# Side-chain preferences of a minibinder against an XRE family antidote protein

The target is a bacterial plasmid maintenance system antidote protein of the XRE family.

Target sequence: MSNKDFLDPIVPGEILREDFMEPMQISINQLSRDLAVPPNRISEIVNGKRSISVDTALWLERYFGVEAQFWLNLQSEYDLRVMKRKIGPDIKQRIIPAKRPATNSTGRSPSSHRPG

Starting minibinder sequence: PSPAERALRRLREQFYADPALYLRLRPRIKQLAREHGVDPEAVLGRIWGVPRPKKVDQETLLRIANAVLAAQ

Predicted complex (target, then binder):
Amino acid sequence: MSNKDFLDPIVPGEILREDFMEPMQISINQLSRDLAVPPNRISEIVNGKRSISVDTALWLERYFGVEAQFWLNLQSEYDLRVMKRKIGPDIKQRIIPAKRPATNSTGRSPSSHRPG
Amino acid sequence: PSPAERALRRLREQFYADPALYLRLRPRIKQLAREHGVDPEAVLGRIWGVPRPKKVDQETLLRIANAVLAAQ
């Protein structure tokens, strides 16, 4: 297990606050006004109480110039890490991996001349 | 664009494509900034192109950016 499994995962809202809002001196209230959303929506995202949804990611793309996919991937990384910690052992116990087709059970046709 | 700006653009493009890479390297970037005597937040701001009150000279910024690119 790496040290990362021992540390709390970074909430995507922390990246939004620390790496974008704070350096540009943009408060929760300012961002709320500029995005035309209620301030509690921004505060919940920043504090980790609300996920970055697709619509929010698109707003952040327009506002900060950082692709919506970046925000969504941050959220997915966080959600996976939290959920793996929480239910990973249970999944491993309950769910059996799908069987692979038996055509090349060792993985490869007989092409021994593959370059590196 | 300066060599530092090109290196920062390369990092930014990598972080767009792989946000998990950014999360892994973010602490190292801050550490490198401190080792070079510069504000970690100023360096992160230059990576993302956000305005900062504190400046980082171009040579130091290039050294940090190259060290981060090499750490991948």

All structures and binding outcomes described here are computed predictions, not experimental measurements.

## Binder helix 2 and its neighbours

The first candidate, Y22I+L44S, is a poorer predicted binder than the starting design, which remains the incumbent. Binder Y22, in helix 2, rests against target I15 and hydrogen-bonds to target D19, which binder L44 in helix 3 only grazes. The candidate cannot be placed reliably on the target, so loss of the tyrosine's contacts is only a plausible explanation.

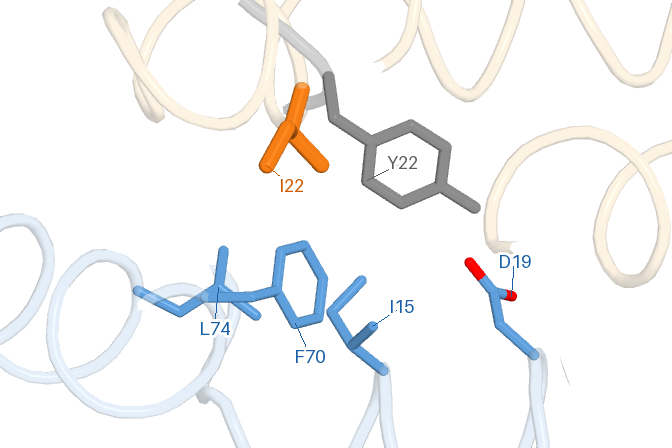
Y22I is shown near target I15, D19, F70 and L74, with the old side chain in gray, the new one in orange and the target residues in blue. The close-ups each come from a single predicted structure, whose polar contacts are dashed; only those that persist from model to model count as bonds in the text.

L23E+R24E also gives a poorer predicted binder. Binder L23 lies against the hydrophobic target residues I10, I15 and L74, whereas binder R24 has no consistent partner. No dependable bound structure emerges, but a carboxylate would probably be costly to bury in this nonpolar patch.

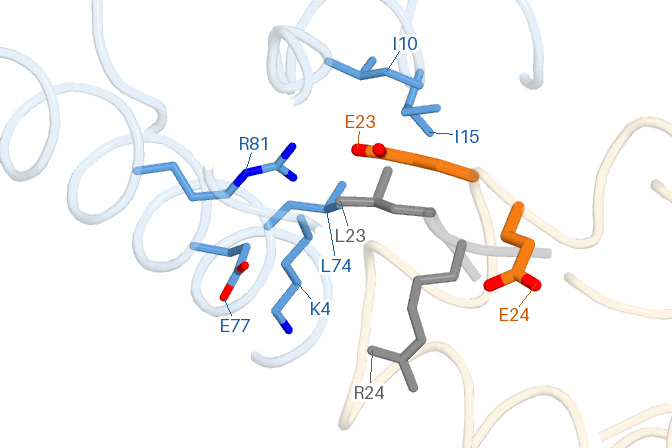
L23E+R24E is shown with target K4, I10, I15, L74, E77 and R81.

Y16Q, in helix 1, is a better predicted binder and becomes the incumbent. The tyrosine contacts target V66 and F70 and hydrogen-bonds to the backbone of target G65; the glutamine bonds to the backbone of target E67 instead. A smaller, flexible amide may meet this target loop with better geometry.

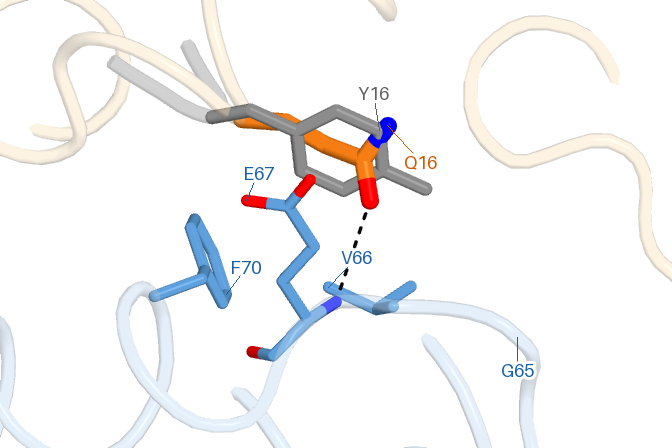
Y16Q is shown beside target G65, V66, E67 and F70.

With R26L+E41K, the candidate is a far poorer predicted binder. In the incumbent, binder R26 contacts target I15 and forms salt bridges with target E18 and D19, while binder E41 sits near the similarly charged target E22. The new binding arrangement is uncertain. Removing the salt bridges is a likely cost, although the pair does not isolate it.

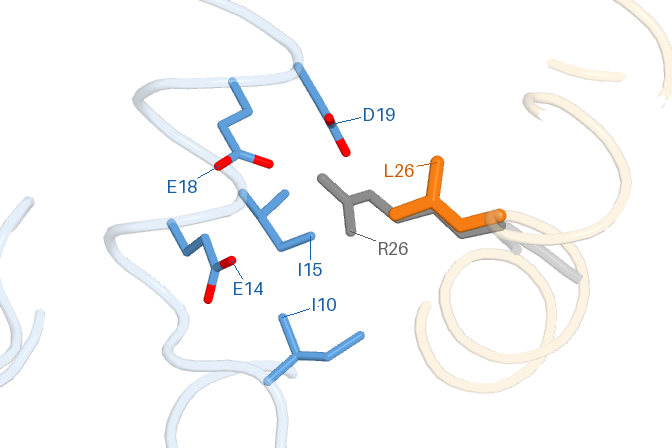
R26L is shown among target I10, E14, I15, E18 and D19.

R26Y alone produces a poorer predicted binder. The tyrosine spreads across target I10, E14, I15 and D19, and hydrogen bonds replace the salt bridges to target E18 and D19. Binder W48 also gains a hydrogen bond to target D19 but loses target V66. Neutral contacts apparently cannot make up for a positive charge beside this acidic stretch.

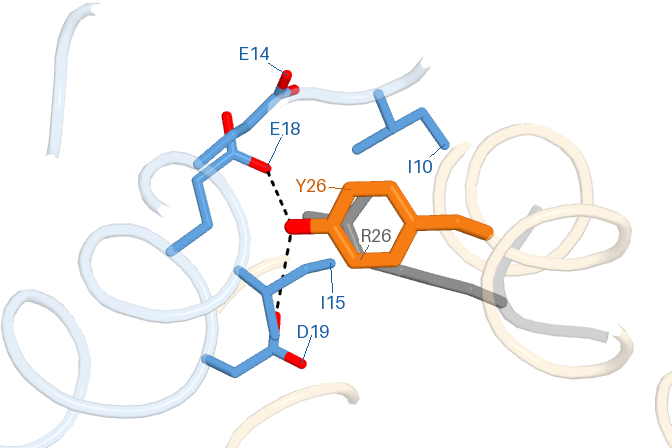
R26Y is shown with target I10, E14, I15, E18 and D19.

The R12V+L23N candidate is a far poorer predicted binder. Binder R12, in helix 1, hydrogen-bonds to the backbone of target G65, whereas valine makes no lasting contact. Asparagine at binder position 23 keeps target I10 but gives up I15 and L74. Either the missing hydrogen bond or the reduced hydrophobic packing could account for the decline.

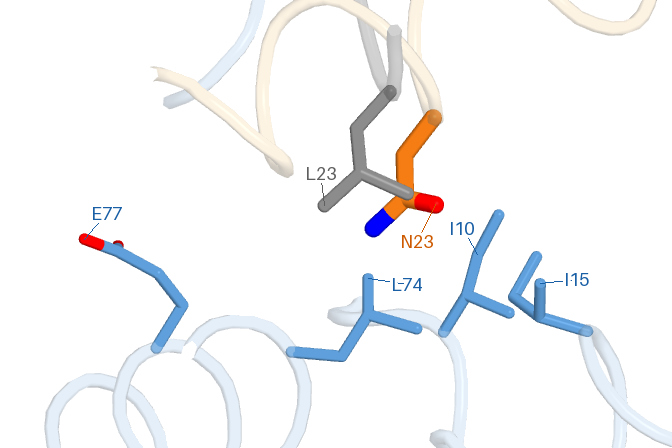
L23N is shown facing target I10, I15, L74 and E77.

## Helix 3, the following loop and the hydrophobic patches

E41K+L44I yields a better predicted binder, and both helix 3 mutations are carried forward. Binder K41 forms a salt bridge with target E22, where glutamate brought like charges together, and binder I44 contacts target D19 as leucine did. Exchanging repulsion for attraction is the most evident explanation, though neither mutation is tested alone. Since K41 is accommodated here, R26L looks the likelier source of the earlier decline.

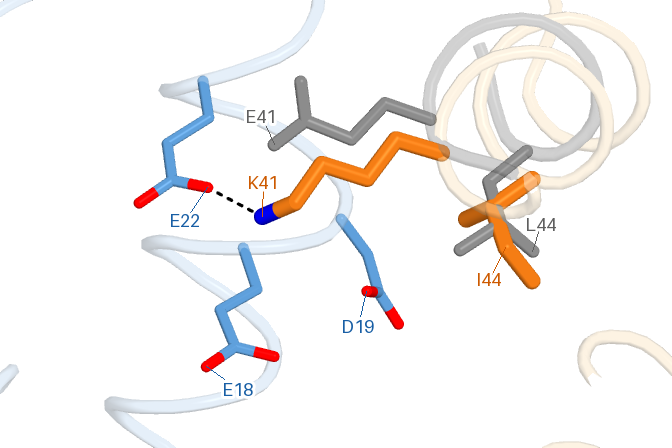
E41K+L44I is shown opposite target E18, D19 and E22.

L23F+R24H makes a poorer predicted binder. Binder F23 keeps the leucine's partners and extends to target P9, E77, Y78 and R81, while binder position 24 still has no regular partner. Elsewhere, binder Q16 loses target V66 and its bond to the target E67 backbone. The larger ring may displace the binder, enlarging one contact area at the expense of another.

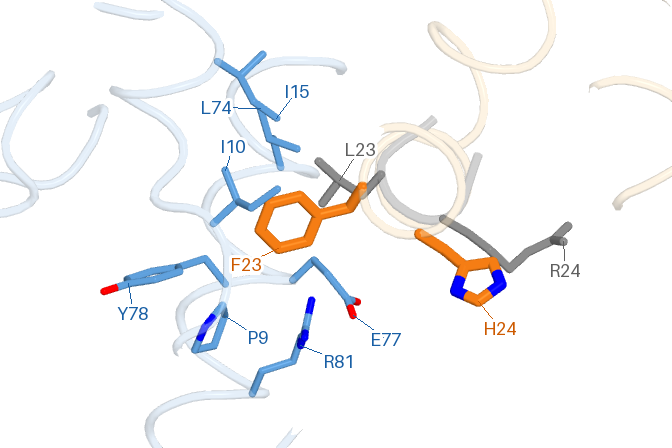
L23F+R24H is shown with target P9, I10, I15, L74, E77, Y78 and R81.

V50L, in the loop after helix 3, gives a better predicted binder and joins the incumbent. Valine reaches only target M24, whereas leucine meets target F20, P23 and M24. Binder K41 also settles against target E22, and binder L23 loses target I10. The longer aliphatic side chain probably covers the hydrophobic surface around target M24 more fully.

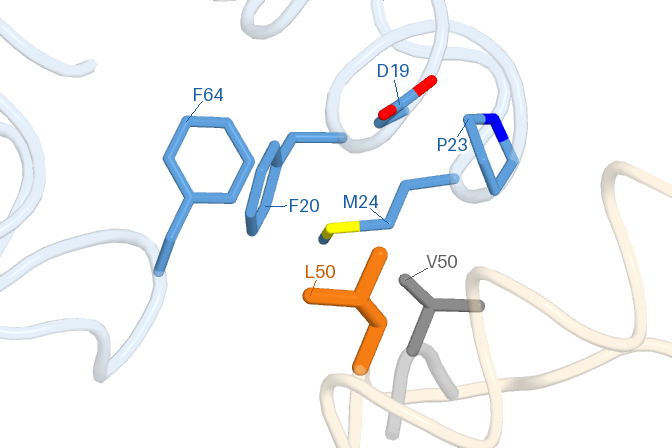
V50L is shown near target D19, F20, P23, M24 and F64.

Combining L23D+I44L results in a far poorer predicted binder. Binder D23 touches target I10 in place of I15 and L74, the restored binder L44 only brushes target D19, and binder Q16 loses target V66. The I44L reversion may contribute, but a short, charged side chain seems ill suited to the hydrophobic patch, in keeping with the glutamate and asparagine candidates.

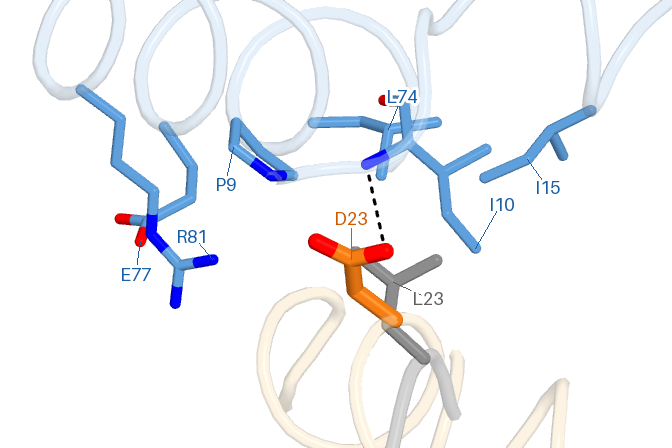
L23D is shown among target P9, I10, I15, L74, E77 and R81.

W48F, in helix 3, is a poorer predicted binder. Both aromatic side chains lie against target F20, V66 and F70, and binder R12 gains a hydrogen bond to the target G65 backbone. The contacts do not explain the result, although the larger indole may fill the site more completely.

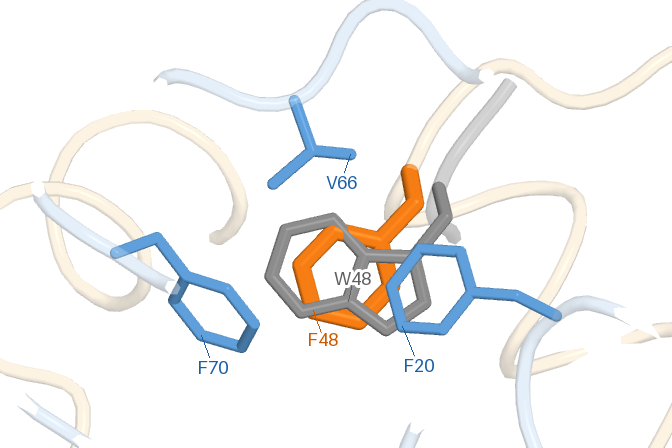
W48F is shown against target F20, V66 and F70.

P51Y leaves predicted binding about the same. The proline in the binder loop rests on target M24, while tyrosine merely skims target P23 and M24. This position seems to contribute little to the interface.

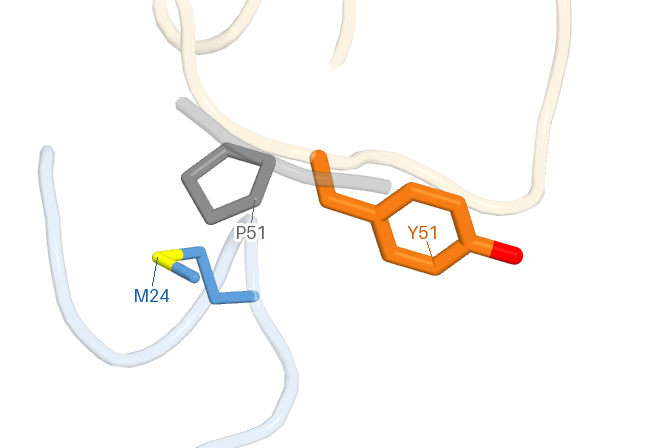
P51Y is shown beside target M24.

## The target's acidic helix and its E67 loop

R26M+L50I is a far poorer predicted binder than the incumbent. Binder M26 retains target I15 but cannot form the salt bridges to target E18 and D19, and binder I50 keeps target P23 and M24 without reaching F20. Binder K30 picks up a salt bridge to target D19, while binder Q16 loses its bond to target E67. The mutations cannot be separated, but the outcome agrees with the other neutral replacements of R26.

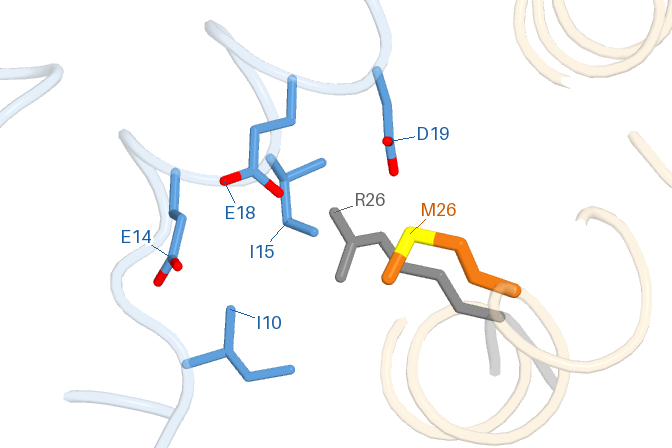
R26M is shown near target I10, E14, I15, E18 and D19.

On its own, Y22N makes a far poorer predicted binder. Asparagine loses the packing against target I15 and the hydrogen bond to target D19, which it scarcely reaches. Binder R26 also loses its packing against target D19. Polarity alone appears insufficient here: tyrosine offers a broad ring and holds its hydroxyl far enough out to meet the carboxylate.

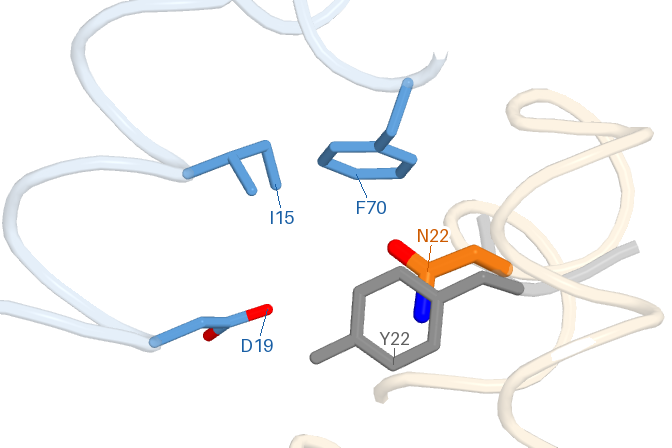
Y22N is shown with target I15, D19 and F70.

The Q16K candidate is a poorer predicted binder. Lysine still lies along target E67 but lacks the glutamine's hydrogen bond to that residue's backbone and its contact with target V66. Together with the tyrosine comparison, this suggests that the fit to the backbone matters more here than a complementary charge.

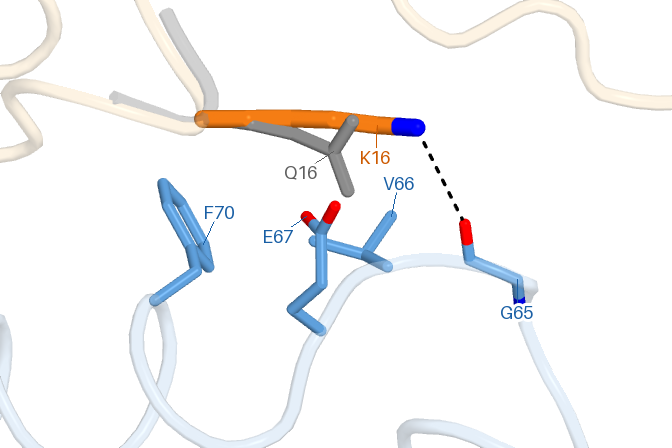
Q16K is shown beside target G65, V66, E67 and F70.

## The surfaces around target F70, P23 and D19

P19A+R52T produces a better predicted binder and becomes the incumbent. Binder A19, in helix 2, preserves the proline's contacts with target F70, N73 and L74. In the loop, binder T52 meets target P23, where arginine had no stable contact. Binder Y22, L23 and P53 gain target F70, I10 and Q25, respectively, while binder L50 loses target P23. The binder may seat more closely overall, but neither mutation can be credited individually.

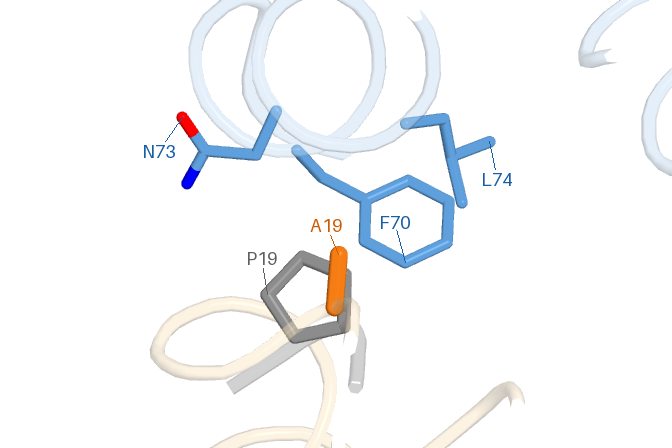
P19A is shown against target F70, N73 and L74.

With Y22A, the design becomes a poorer predicted binder. Alanine loses target I15 and the hydrogen bond to target D19, and keeps only marginal contact with target F70. As with asparagine, the side chain seems too short to span the nonpolar surface and the acidic residue.

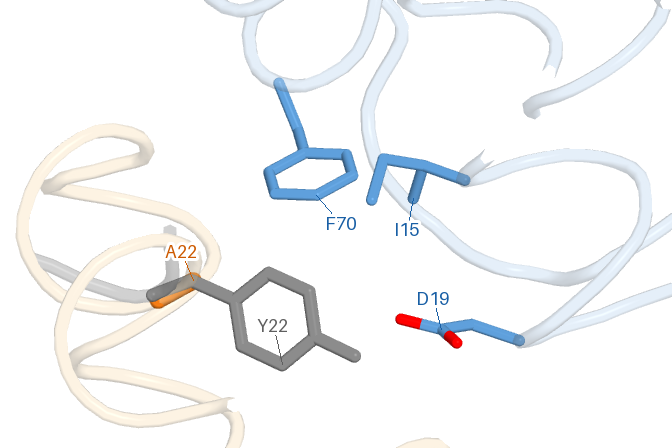
Y22A is shown near target I15, D19 and F70.

H36N+P51G is a comparable predicted binder and is not carried forward. Neither histidine nor asparagine at binder position 36, in helix 2, engages the target consistently. Glycine trades the proline's packing on target M24 for glancing contact with target P23 and M24, which again suggests that binder position 51 is permissive.

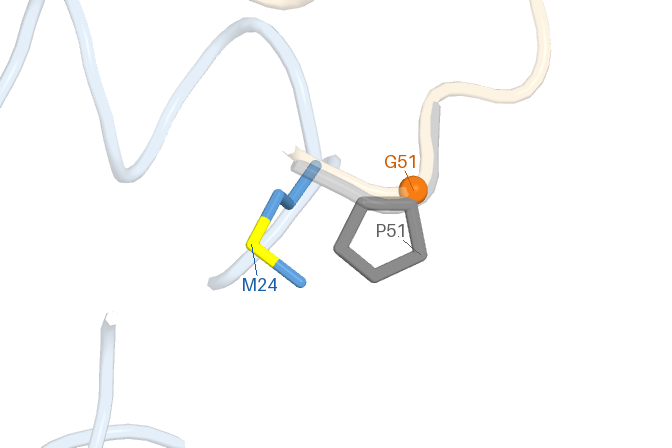
P51G is shown next to target M24.

I44H leaves predicted binding essentially unchanged, and the incumbent keeps isoleucine. Both side chains rest against target D19, and binder K41 gains contact with target P23 in the candidate. Position 44 apparently accepts quite different chemistries.

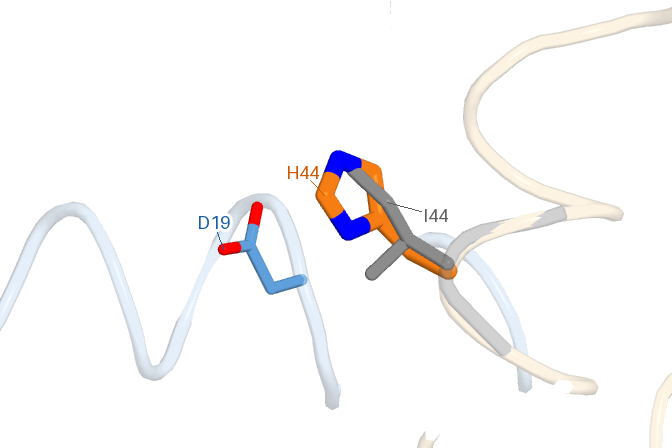
I44H is shown beside target D19.

## The interface as a whole

The best design of the series carries Y16Q+P19A+E41K+L44I+V50L+R52T. It is a far better predicted binder than the starting design, and its interface is modelled with confidence.

Final minibinder sequence: PSPAERALRRLREQFQADAALYLRLRPRIKQLAREHGVDPKAVIGRIWGLPTPKKVDQETLLRIANAVLAAQ

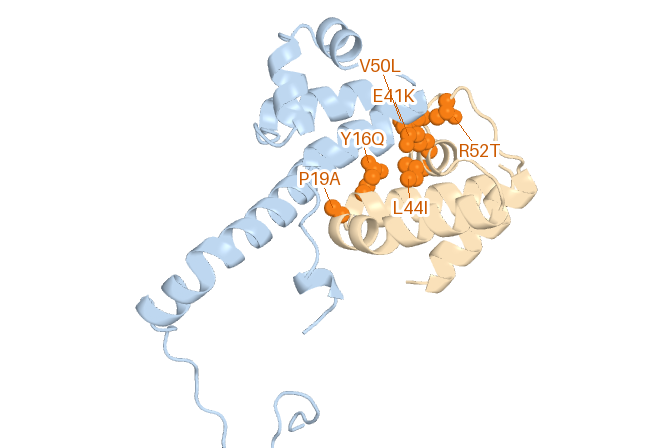
The final complex is shown with the target in pale blue, the binder in pale orange and the side chains that differ from the start as orange spheres.

The predictions favor a binder that covers the target's hydrophobic surface with side chains of suitable size. Binder Y22 lies on target I15 and F70 while hydrogen-bonding to D19, and binder W48, preferred to phenylalanine, covers target F20, V66 and F70. Leucine suits binder position 23, against target I10, I15 and L74, although every alternative there comes with a second mutation. At binder position 50, leucine is preferred to valine and reaches target F20 as well as M24. Binder A19 and T52 are favored as a pair.

Around this core, the predictions favor positive charge opposite the target's acidic helix. In the final design, binder R26 forms salt bridges with target E14, E18 and D19, binder K30 with target E18, and binder K41 with target E22. At the target loop, the favored arrangement uses backbone hydrogen bonds, from binder R12 to target G65 and from binder Q16 to target E67.

The same predictions argue against shortening binder Y22 or W48, neutralizing R26, placing a polar, acidic or bulky aromatic residue at position 23, or setting an acidic side chain opposite target E22. Binder positions 36, 44 and 51 appear to allow more latitude.